# Designing a nanobody against an archaeal peptidase domain protein

Let's begin with a lysine. It sits on a strand of our target, a peptidase A2 domain-containing protein from a Thermoprotei archaeon, and faces a cluster of acidic side chains on our nanobody. Every structure and binding outcome we discuss comes from computation, and none has been measured.

Here is the target: MKILYKRNMPIVRIRVKGLKGEKEYEAYLDTGASKCLVPEKDAEEIGLPYAGDMEIITGTGKDYIKLYKAIVKFLNKEYTILIFGKNLPEQAAIKAIVGRDILDNYKICFNGKAKEIEISELH

Here is the starting nanobody: QVQLVESGGGLVQAGGSLRLSCAASGRTSDILMMGWFRQAPGKEREFVAVVDVEDGITDYAHSVKGRFTISRDNAKNTVYLQMNSLKPEDTAVYYCAVLARTRSGESESYWGQGTQVTVSS

Predicted structure:
């Protein structure tokens, strides 16, 4: 299938569901991220079970990031996965990321000239 | 569909214990999360506890952590809330909730009717 870029970026709409509710996001497709990411404050509002912290390596050294169990809807499929929770600055236009936990299920072509994503499911 | 039947509420003195039960029936093989919420008079409904069915991950509101325990009986599709060291501030209607996948593949929330817990001083 083909998806047009939004704001000149490879953005896809996702929905994140927990026991208390759900939220919809515009999310970057990010092959550099191992897991999906949503704001930490939203994880509590949605009712995502907190699963502990994970050590990560950043450009500035070791850090820790919170994990939550979530149901993520991406391209009409639901995934029950552990995701990162991290608050971003309020000025950030895009506050959610789709990581390799979901993206590895797909063949993805980024066409920068046409400003589109070509994506197909791997079987 | 998922139907929820709650039980175990009642009147108890401060420092006492109660055990709430919630039996799920219907499409119970598609349940993803089970949990408890409560609503005190004049307040908004608040989260109490949740258990993830796949991995058994649990989480609790800070106000009940260490006093309340959520548990699950897989064979009976039943979730429990063991409430110990009860305080008057725990007085509320307690609601069972589940998140379950429908036939369309979409997950939806289902709620019980609630059970009253009253803690007297």
């Amino acid at each position: 299938m083909k998806i047009l870029y939004k704001r000149n970026m490879p953005i896809v709409r996702i929905r994140v569901k927990g026991l208390k509710g759900e939220k919809e996001y515009e999310a970057y497709l990010d092959t550099g991220a191992s897991k999906c990411l949503v704001p930490e404050k939203d994880a509590e509002e949605i009712g995502l079970p907190y699963a502990g912290d994970m050590e990560i390596i950043t450009g500035t050294g070791k850090d820790y990031i919170k994990l939550y169990k979530a149901i993520v809807k991406f391209l009409n499929k639901e995934y029950t996965i552990l995701i990162f929770g991290k608050n971003l600055p309020e000025q950030a236009a895009i506050k959610a990321i789709v990581g390799r936990d979901i993206l590895d299920n797909y063949k993805i072509c980024f066409n920068g000239k046409a400003k589109e994503i070509e994506i197909s499911e791997l079987h | 569909q998922v139907q929820l039947v709650e039980s175990g509420g009642g009147l108890v003195q401060a420092g006492g214990s109660l055990r709430l039960s919630c039996a799920a029936s219907g499409r119970t093989s598609d349940i993803l999360m089970m949990g408890w919420f409560r609503q005190a008079p004049g307040k908004e409904r608040e989260f109490v506890a949740v258990v993830d069915v796949e991995d058994g991950i649990t989480d609790y509101a800070h106000s009940v952590k260490g006093r309340f325990t959520i548990s699950r009986d897989n064979a009976k599709n039943t979730v429990y809330l063991q409430m110990n060291s009860l305080k008057p501030e725990d007085t509320a209607v307690y609601y069972c909730a589940v998140l379950a996948r429908t036939r369309s593949g979409e997950s939806e929330s289902y709620w019980g009717q609630g059970t009253q817990v009253t803690v007297s001083s």

We number sequentially along each chain, without an antibody scheme. That lysine is target Lys69, salt-bridged to the binder's Asp52, Glu54 and Asp55 in CDR2. Nearby, target Leu19, Pro49 and Ile71 offer nonpolar surface. Mutations are always in the binder, and each variant is compared with the reference, the best design so far.

## 1. Positions 97 and 106

With valine in place of Ala97 and histidine in place of Glu106, both in CDR3, the variant scores about level with the reference, which stays. Valine touches target Leu19, as alanine does. Histidine trades salt bridges to target Arg15, Lys17 and Lys73 for a hydrogen bond to Lys73, perhaps compensating by easing repulsion from target Glu78.

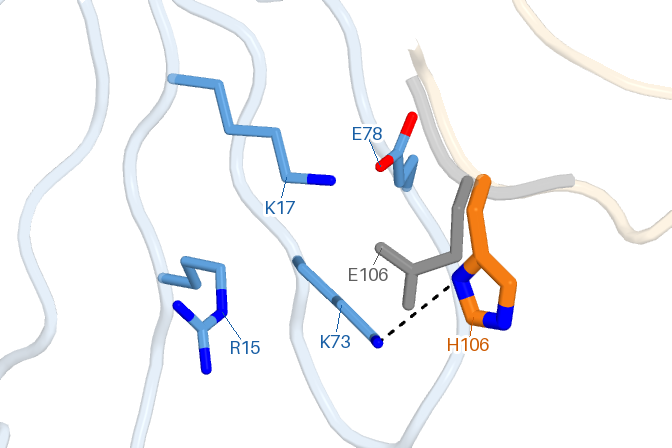
Histidine (orange) in place of Glu106 (gray), with target Arg15, Lys17, Lys73 and Glu78 in blue. Throughout, dashed lines are the polar contacts of just the one model drawn; the text goes by what most predictions agree on, which may be fewer bonds.

## 2. Positions 33 and 105

Phenylalanine in place of Met33 and tyrosine in place of Gly105 score far below the reference. In CDR1, the ring keeps methionine's partners and adds target Lys69. In CDR3, tyrosine reaches target Asn76 and Lys77, but binder Ser107 loses its backbone hydrogen bond to target Lys17. The added bulk may disturb the fit.

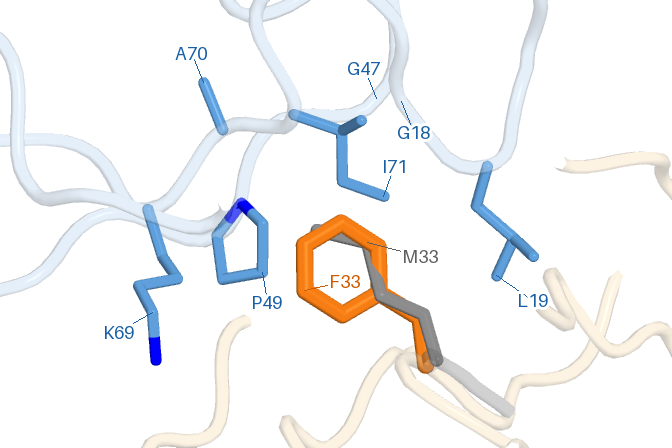
Phenylalanine in place of Met33, among target Gly18, Leu19, Pro49, Lys69 and Ile71.

## 3. Positions 54 and 59

Now take leucine in place of Glu54 and valine in place of Asp59: the variant scores far below the reference. It cannot be placed reliably, so we know only the old contacts. Nonpolar side chains could reproduce neither Glu54's salt bridge to target Lys69 nor Asp59's hydrogen bond to the backbone of target Tyr50.

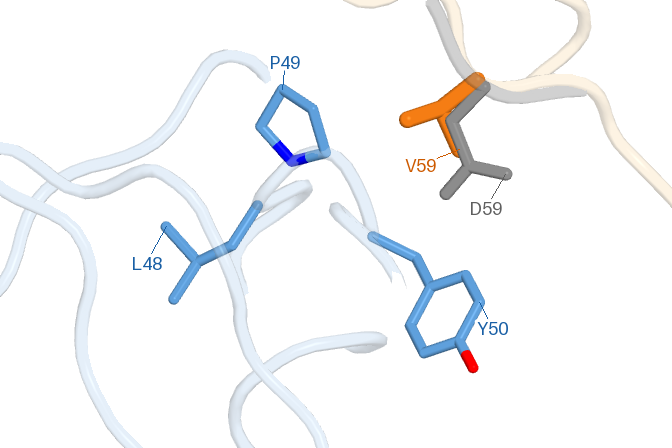
Valine in place of Asp59, laid onto the reference pose, beside target Leu48, Pro49 and Tyr50.

## 4. Positions 52 and 105

Phenylalanine in place of Asp52, with histidine in place of Gly105, scores far below the reference. The phenyl ring lies against target Lys69 and Thr80, but the salt bridge is gone, plausibly a costly exchange. Histidine meets target Asn76 and Lys77, and we cannot separate its effect.

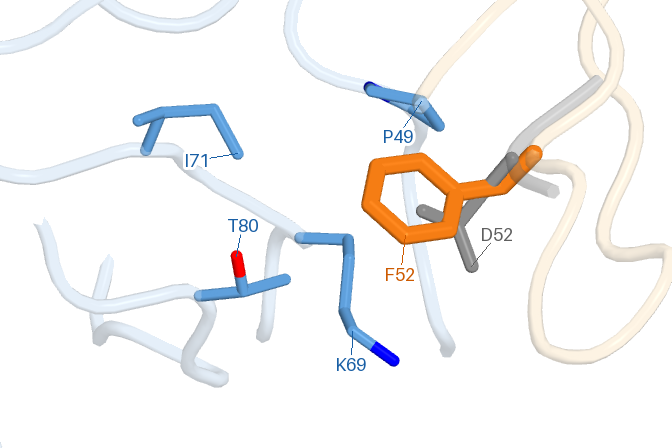
Phenylalanine in place of Asp52, near target Pro49, Lys69, Ile71 and Thr80.

## 5. Positions 105 and 106

With serine in place of Gly105 and tyrosine in place of Glu106, the variant scores below the reference. Serine only grazes the target. Tyrosine rests on target Lys73 without glutamate's salt bridges, but the histidine variant loses those too and holds level, so charge is probably not the whole explanation.

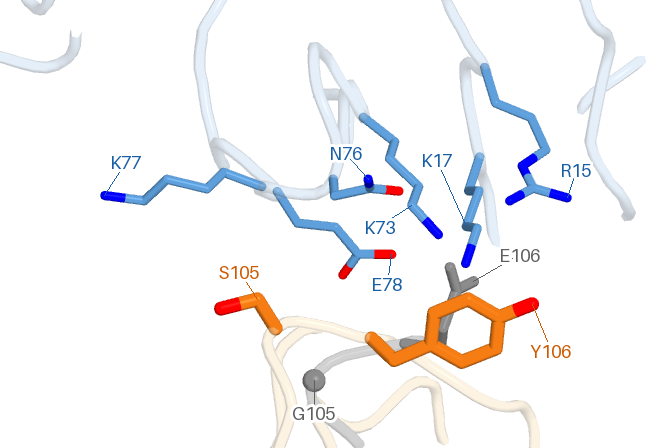
Tyrosine in place of Glu106 and serine in place of Gly105, near target Arg15, Lys17, Lys73 and Glu78.

## 6. Positions 33 and 59

Isoleucine in place of Met33 and glutamate in place of Asp59 score far below the reference. No dependable pose emerges to explain this. Methionine lies across target Gly18, Leu19, Pro49 and Ile71, where a branched chain might fit poorly, and a longer acid might miss the backbone of target Tyr50.

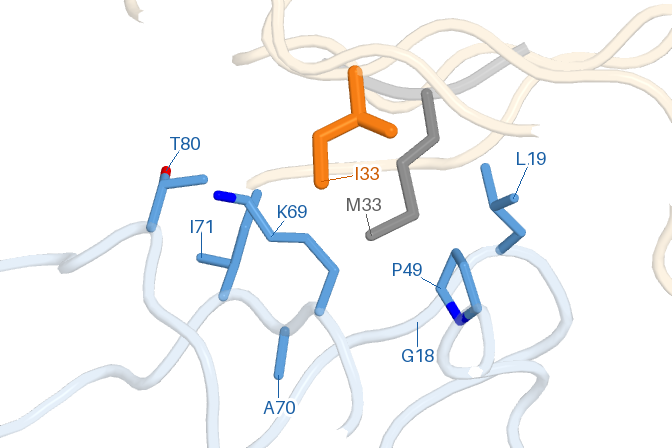
Isoleucine in place of Met33, with target Gly18, Leu19, Pro49 and Ile71.

## 7. Positions 35 and 55

Put tyrosine in place of Gly35 and tyrosine in place of Asp55, and the variant scores far below the reference. Its position on the target is uncertain. Gly35, in CDR1, brushes target Leu19 and may leave no room for a ring, while replacing Asp55 removes a charge facing target Lys69.

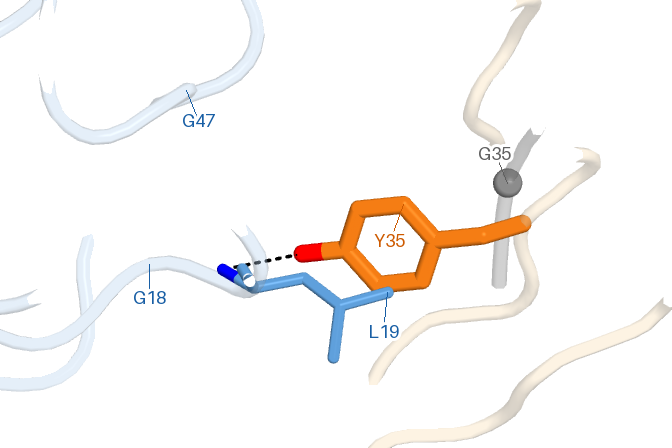
Tyrosine in place of Gly35, near target Gly18, Leu19 and Gly47.

## 8. Positions 59 and 106

Proline in place of Asp59 and alanine in place of Glu106 score far below the reference. Proline touches target Pro49 and Ala51 but drops the hydrogen bond to Tyr50, and alanine gives up glutamate's salt bridges. Binder Met33 also loses much of its packing, suggesting a wider shift.

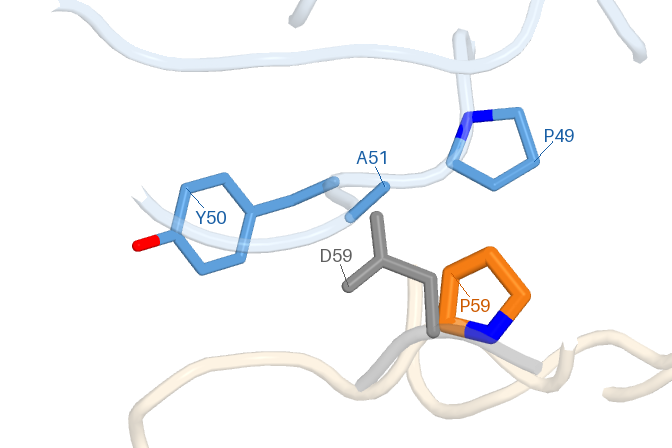
Proline in place of Asp59, with the old binder laid onto the new pose, beside target Pro49, Tyr50 and Ala51.

## 9. Positions 99 and 101

In CDR3, arginine in place of Leu99 and tyrosine in place of Arg101 score about even with the reference, so neither is kept. Arginine still touches target Ile71 and adds backbone hydrogen bonds and a salt bridge to target Glu22, though it approaches the positive target Lys17. Tyrosine exchanges a salt bridge with target Glu78 for packing there and a hydrogen bond to target Thr80. Gains and losses may cancel.

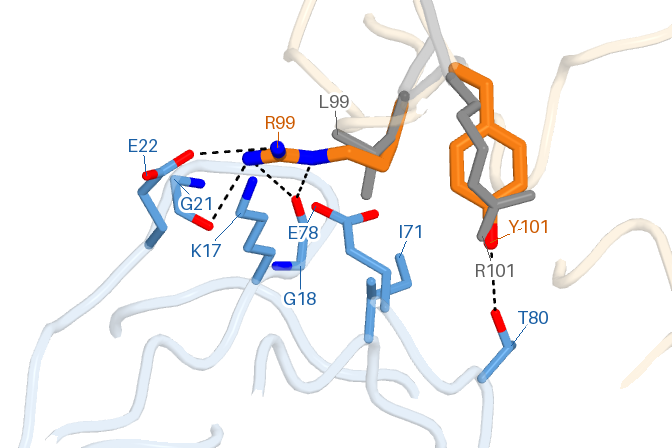
Arginine in place of Leu99 and tyrosine in place of Arg101, with target Lys17, Glu22, Ile71, Glu78 and Thr80.

## 10. Positions 99 and 109

With histidine in place of Leu99 and glycine in place of Ser109, the variant scores far below the reference. Histidine keeps target Ile71 and hydrogen-bonds to the backbone of target Gly18, but binder Arg101 loses its salt bridge. Glycine gives up a faint contact with target Leu19 and may loosen CDR3.

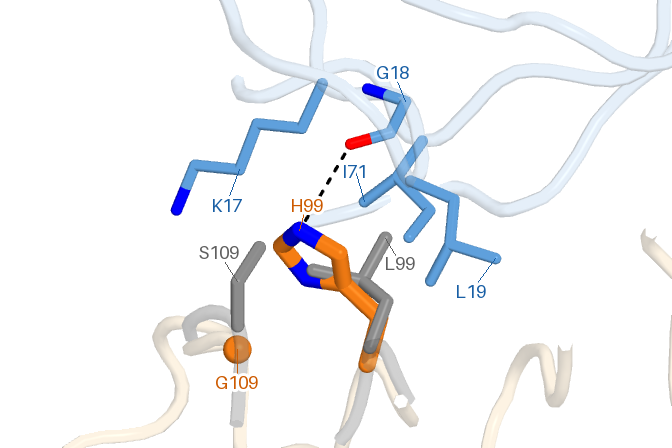
Histidine in place of Leu99 and glycine in place of Ser109, near target Lys17, Gly18, Leu19 and Ile71.

## 11. Positions 34 and 99

Valine in place of Met34, with glutamine in place of Leu99, scores far below the reference. Valine makes no lasting target contact, and glutamine keeps target Ile71 but loses Gly18. Binder Met33 parts from both, and Glu54 loses its salt bridge, so the harm may be indirect.

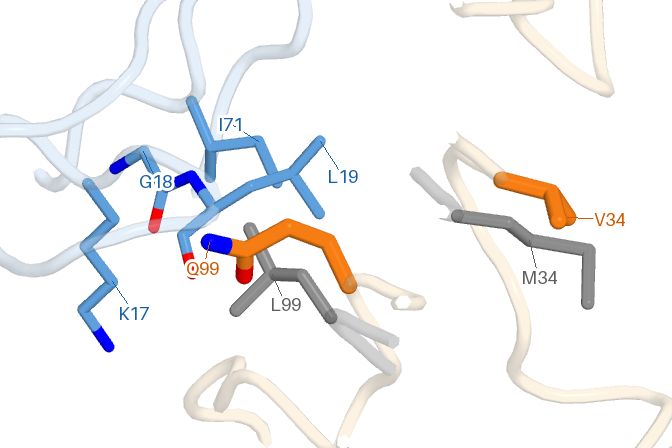
Glutamine in place of Leu99 and valine in place of Met34, with target Lys17, Gly18, Leu19 and Ile71.

## 12. Positions 54 and 57

Alanine in place of Glu54 and phenylalanine in place of Ile57 score far below the reference. Alanine forfeits the salt bridge to target Lys69, while the ring, like isoleucine, reaches only target Ala51. CDR2 seems to lose a charge pair with little in return.

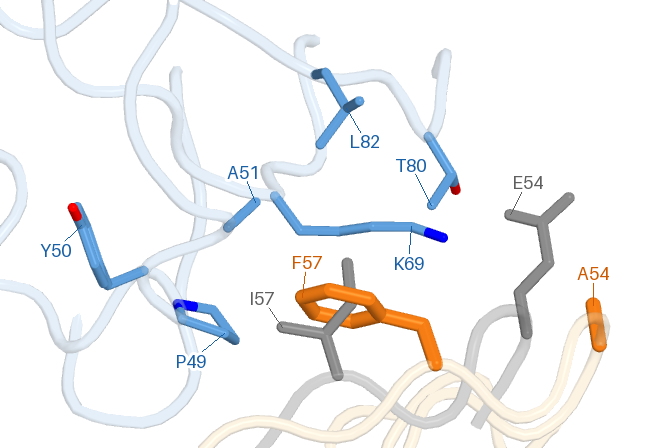
Phenylalanine in place of Ile57 and alanine in place of Glu54, near target Pro49, Ala51 and Lys69.

## 13. Positions 55 and 57

Glutamate in place of Asp55 and phenylalanine in place of Ile57 score above the reference, and both carry forward. The salt bridges to target Lys69 survive, and the ring now spreads over target Pro49, Tyr50, Ala51 and Leu82. Binder Thr58 gains a backbone-to-backbone hydrogen bond with target Tyr50. Compared with the previous variant, this suggests that the ring's fit depends on the neighbouring acids.

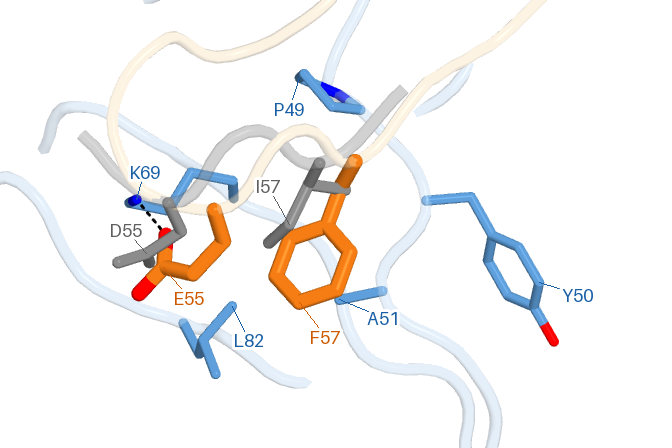
Phenylalanine in place of Ile57 and glutamate in place of Asp55, with target Pro49, Tyr50, Ala51, Lys69 and Leu82.

## 14. Positions 55 and 57

With aspartate in place of Glu55 and leucine in place of Phe57, the variant scores far below the new reference. Aspartate still pairs with target Lys69, but leucine touches only target Ala51, and binder Thr58 loses its hydrogen bond. That points toward the broad ring, although the mutations are not separated.

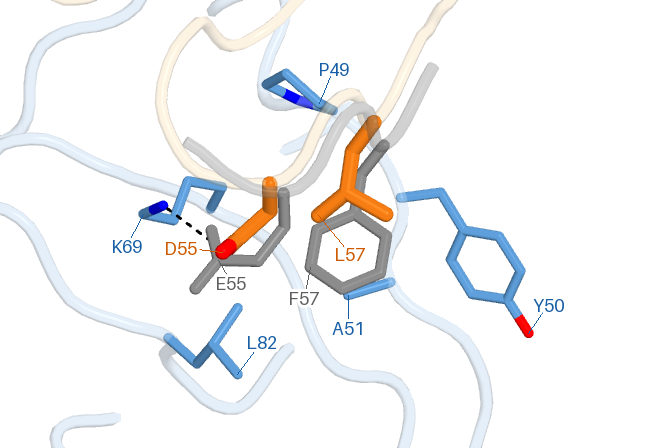
Leucine in place of Phe57 and aspartate in place of Glu55, with target Pro49, Tyr50, Ala51, Lys69 and Leu82.

## 15. Positions 35 and 57

Next come isoleucine in place of Gly35 and tyrosine in place of Phe57, which score far below the reference. There is no trustworthy pose, as with the earlier Gly35 variant. Crowding near target Leu19 is plausible, but tyrosine's hydroxyl could also upset the ring's packing.

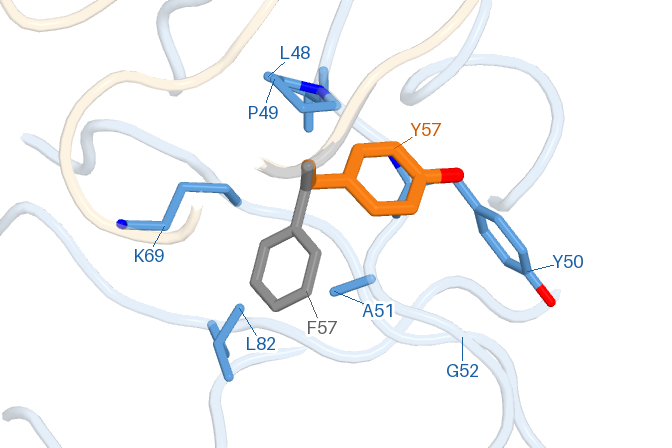
Tyrosine in place of Phe57, laid onto the reference pose, near target Pro49, Tyr50, Ala51 and Leu82.

## 16. Positions 34 and 109

With arginine in place of Met34 and lysine in place of Ser109, the variant scores above the reference and replaces it. Where serine has no stable contact, the longer lysine lies along target Leu19 and hydrogen-bonds to its backbone. Arginine, like methionine, only skims that leucine. It may still help indirectly, since neighbouring Met33 gains target Ala70 and Ile71.

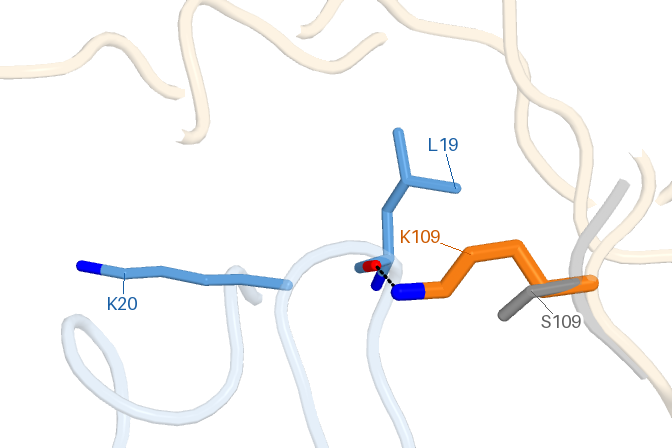
Lysine in place of Ser109, beside target Leu19 and Lys20.

## 17. Positions 50 and 98

Phenylalanine in place of Val50 and asparagine in place of Val98 score far below the reference. In CDR2, the ring keeps target Leu19 and Pro49 and adds Gly47 and Leu48, yet binder Met33 and Phe57 lose packing, as though wedged away. Position 98, in CDR3, hardly meets the target either way.

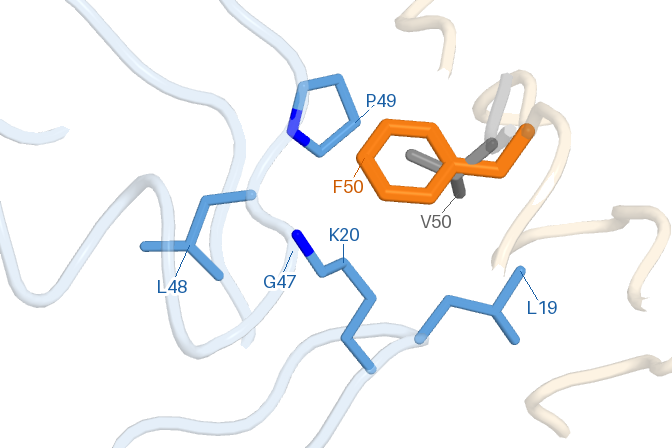
Phenylalanine in place of Val50, among target Leu19, Gly47, Leu48 and Pro49.

## 18. Positions 50 and 52

Put alanine in place of Val50 and asparagine in place of Asp52, and the variant scores below the reference. Alanine keeps target Leu19 but falls short of Pro49. Asparagine touches target Lys69 without a salt bridge. Either loss could account for the drop.

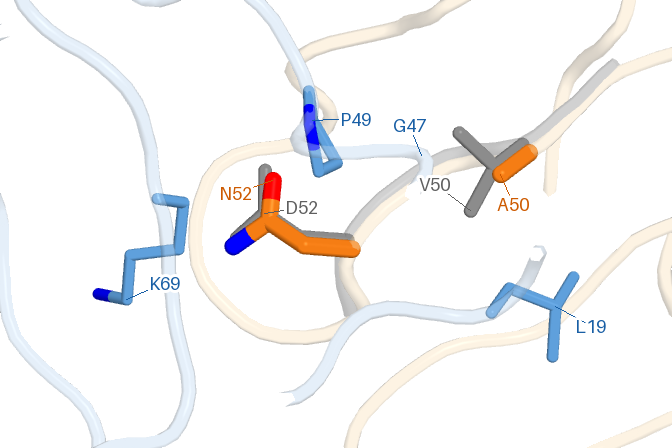
Asparagine in place of Asp52 and alanine in place of Val50, near target Leu19, Pro49 and Lys69.

## What this target wants

The best design is variant 16, carrying Arg34, Glu55, Phe57 and Lys109. It scores far above the start, and its interface is predicted with confidence.

Here is its sequence: QVQLVESGGGLVQAGGSLRLSCAASGRTSDILMRGWFRQAPGKEREFVAVVDVEEGFTDYAHSVKGRFTISRDNAKNTVYLQMNSLKPEDTAVYYCAVLARTRSGESEKYWGQGTQVTVSS

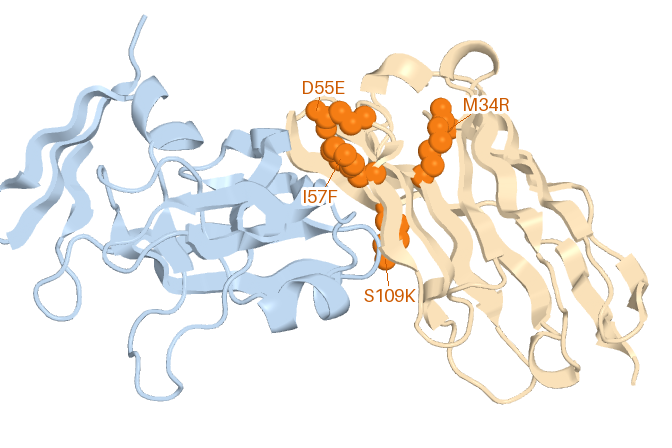
The final complex, with the target pale blue, the binder pale orange and side chains that differ from the start as orange spheres.

So what do the predictions favor? First, acids at binder positions 52, 54 and 55, facing target Lys69. Second, phenylalanine at 57, in company with glutamate at 55, covering target Pro49, Tyr50, Ala51 and Leu82. Third, moderately sized nonpolar side chains, binder Met33, Val50 and Leu99, over target Leu19, Pro49 and Ile71. They also favor binder Lys109 reaching the backbone of target Leu19, tested only together with Arg34.

Binder Glu106 pairs with target Lys17 and Lys73, though CDR3 has some latitude: variants with histidine there, or with arginine at 99 and tyrosine at 101, hold level.

Because the mutations come in pairs, the cautions are inferences. The predictions argue against neutralizing the acids around target Lys69, enlarging binder Gly35 or Gly105, and replacing binder Met33 or Asp59. They also discourage bulk that wins contacts for one side chain while costing its neighbours theirs.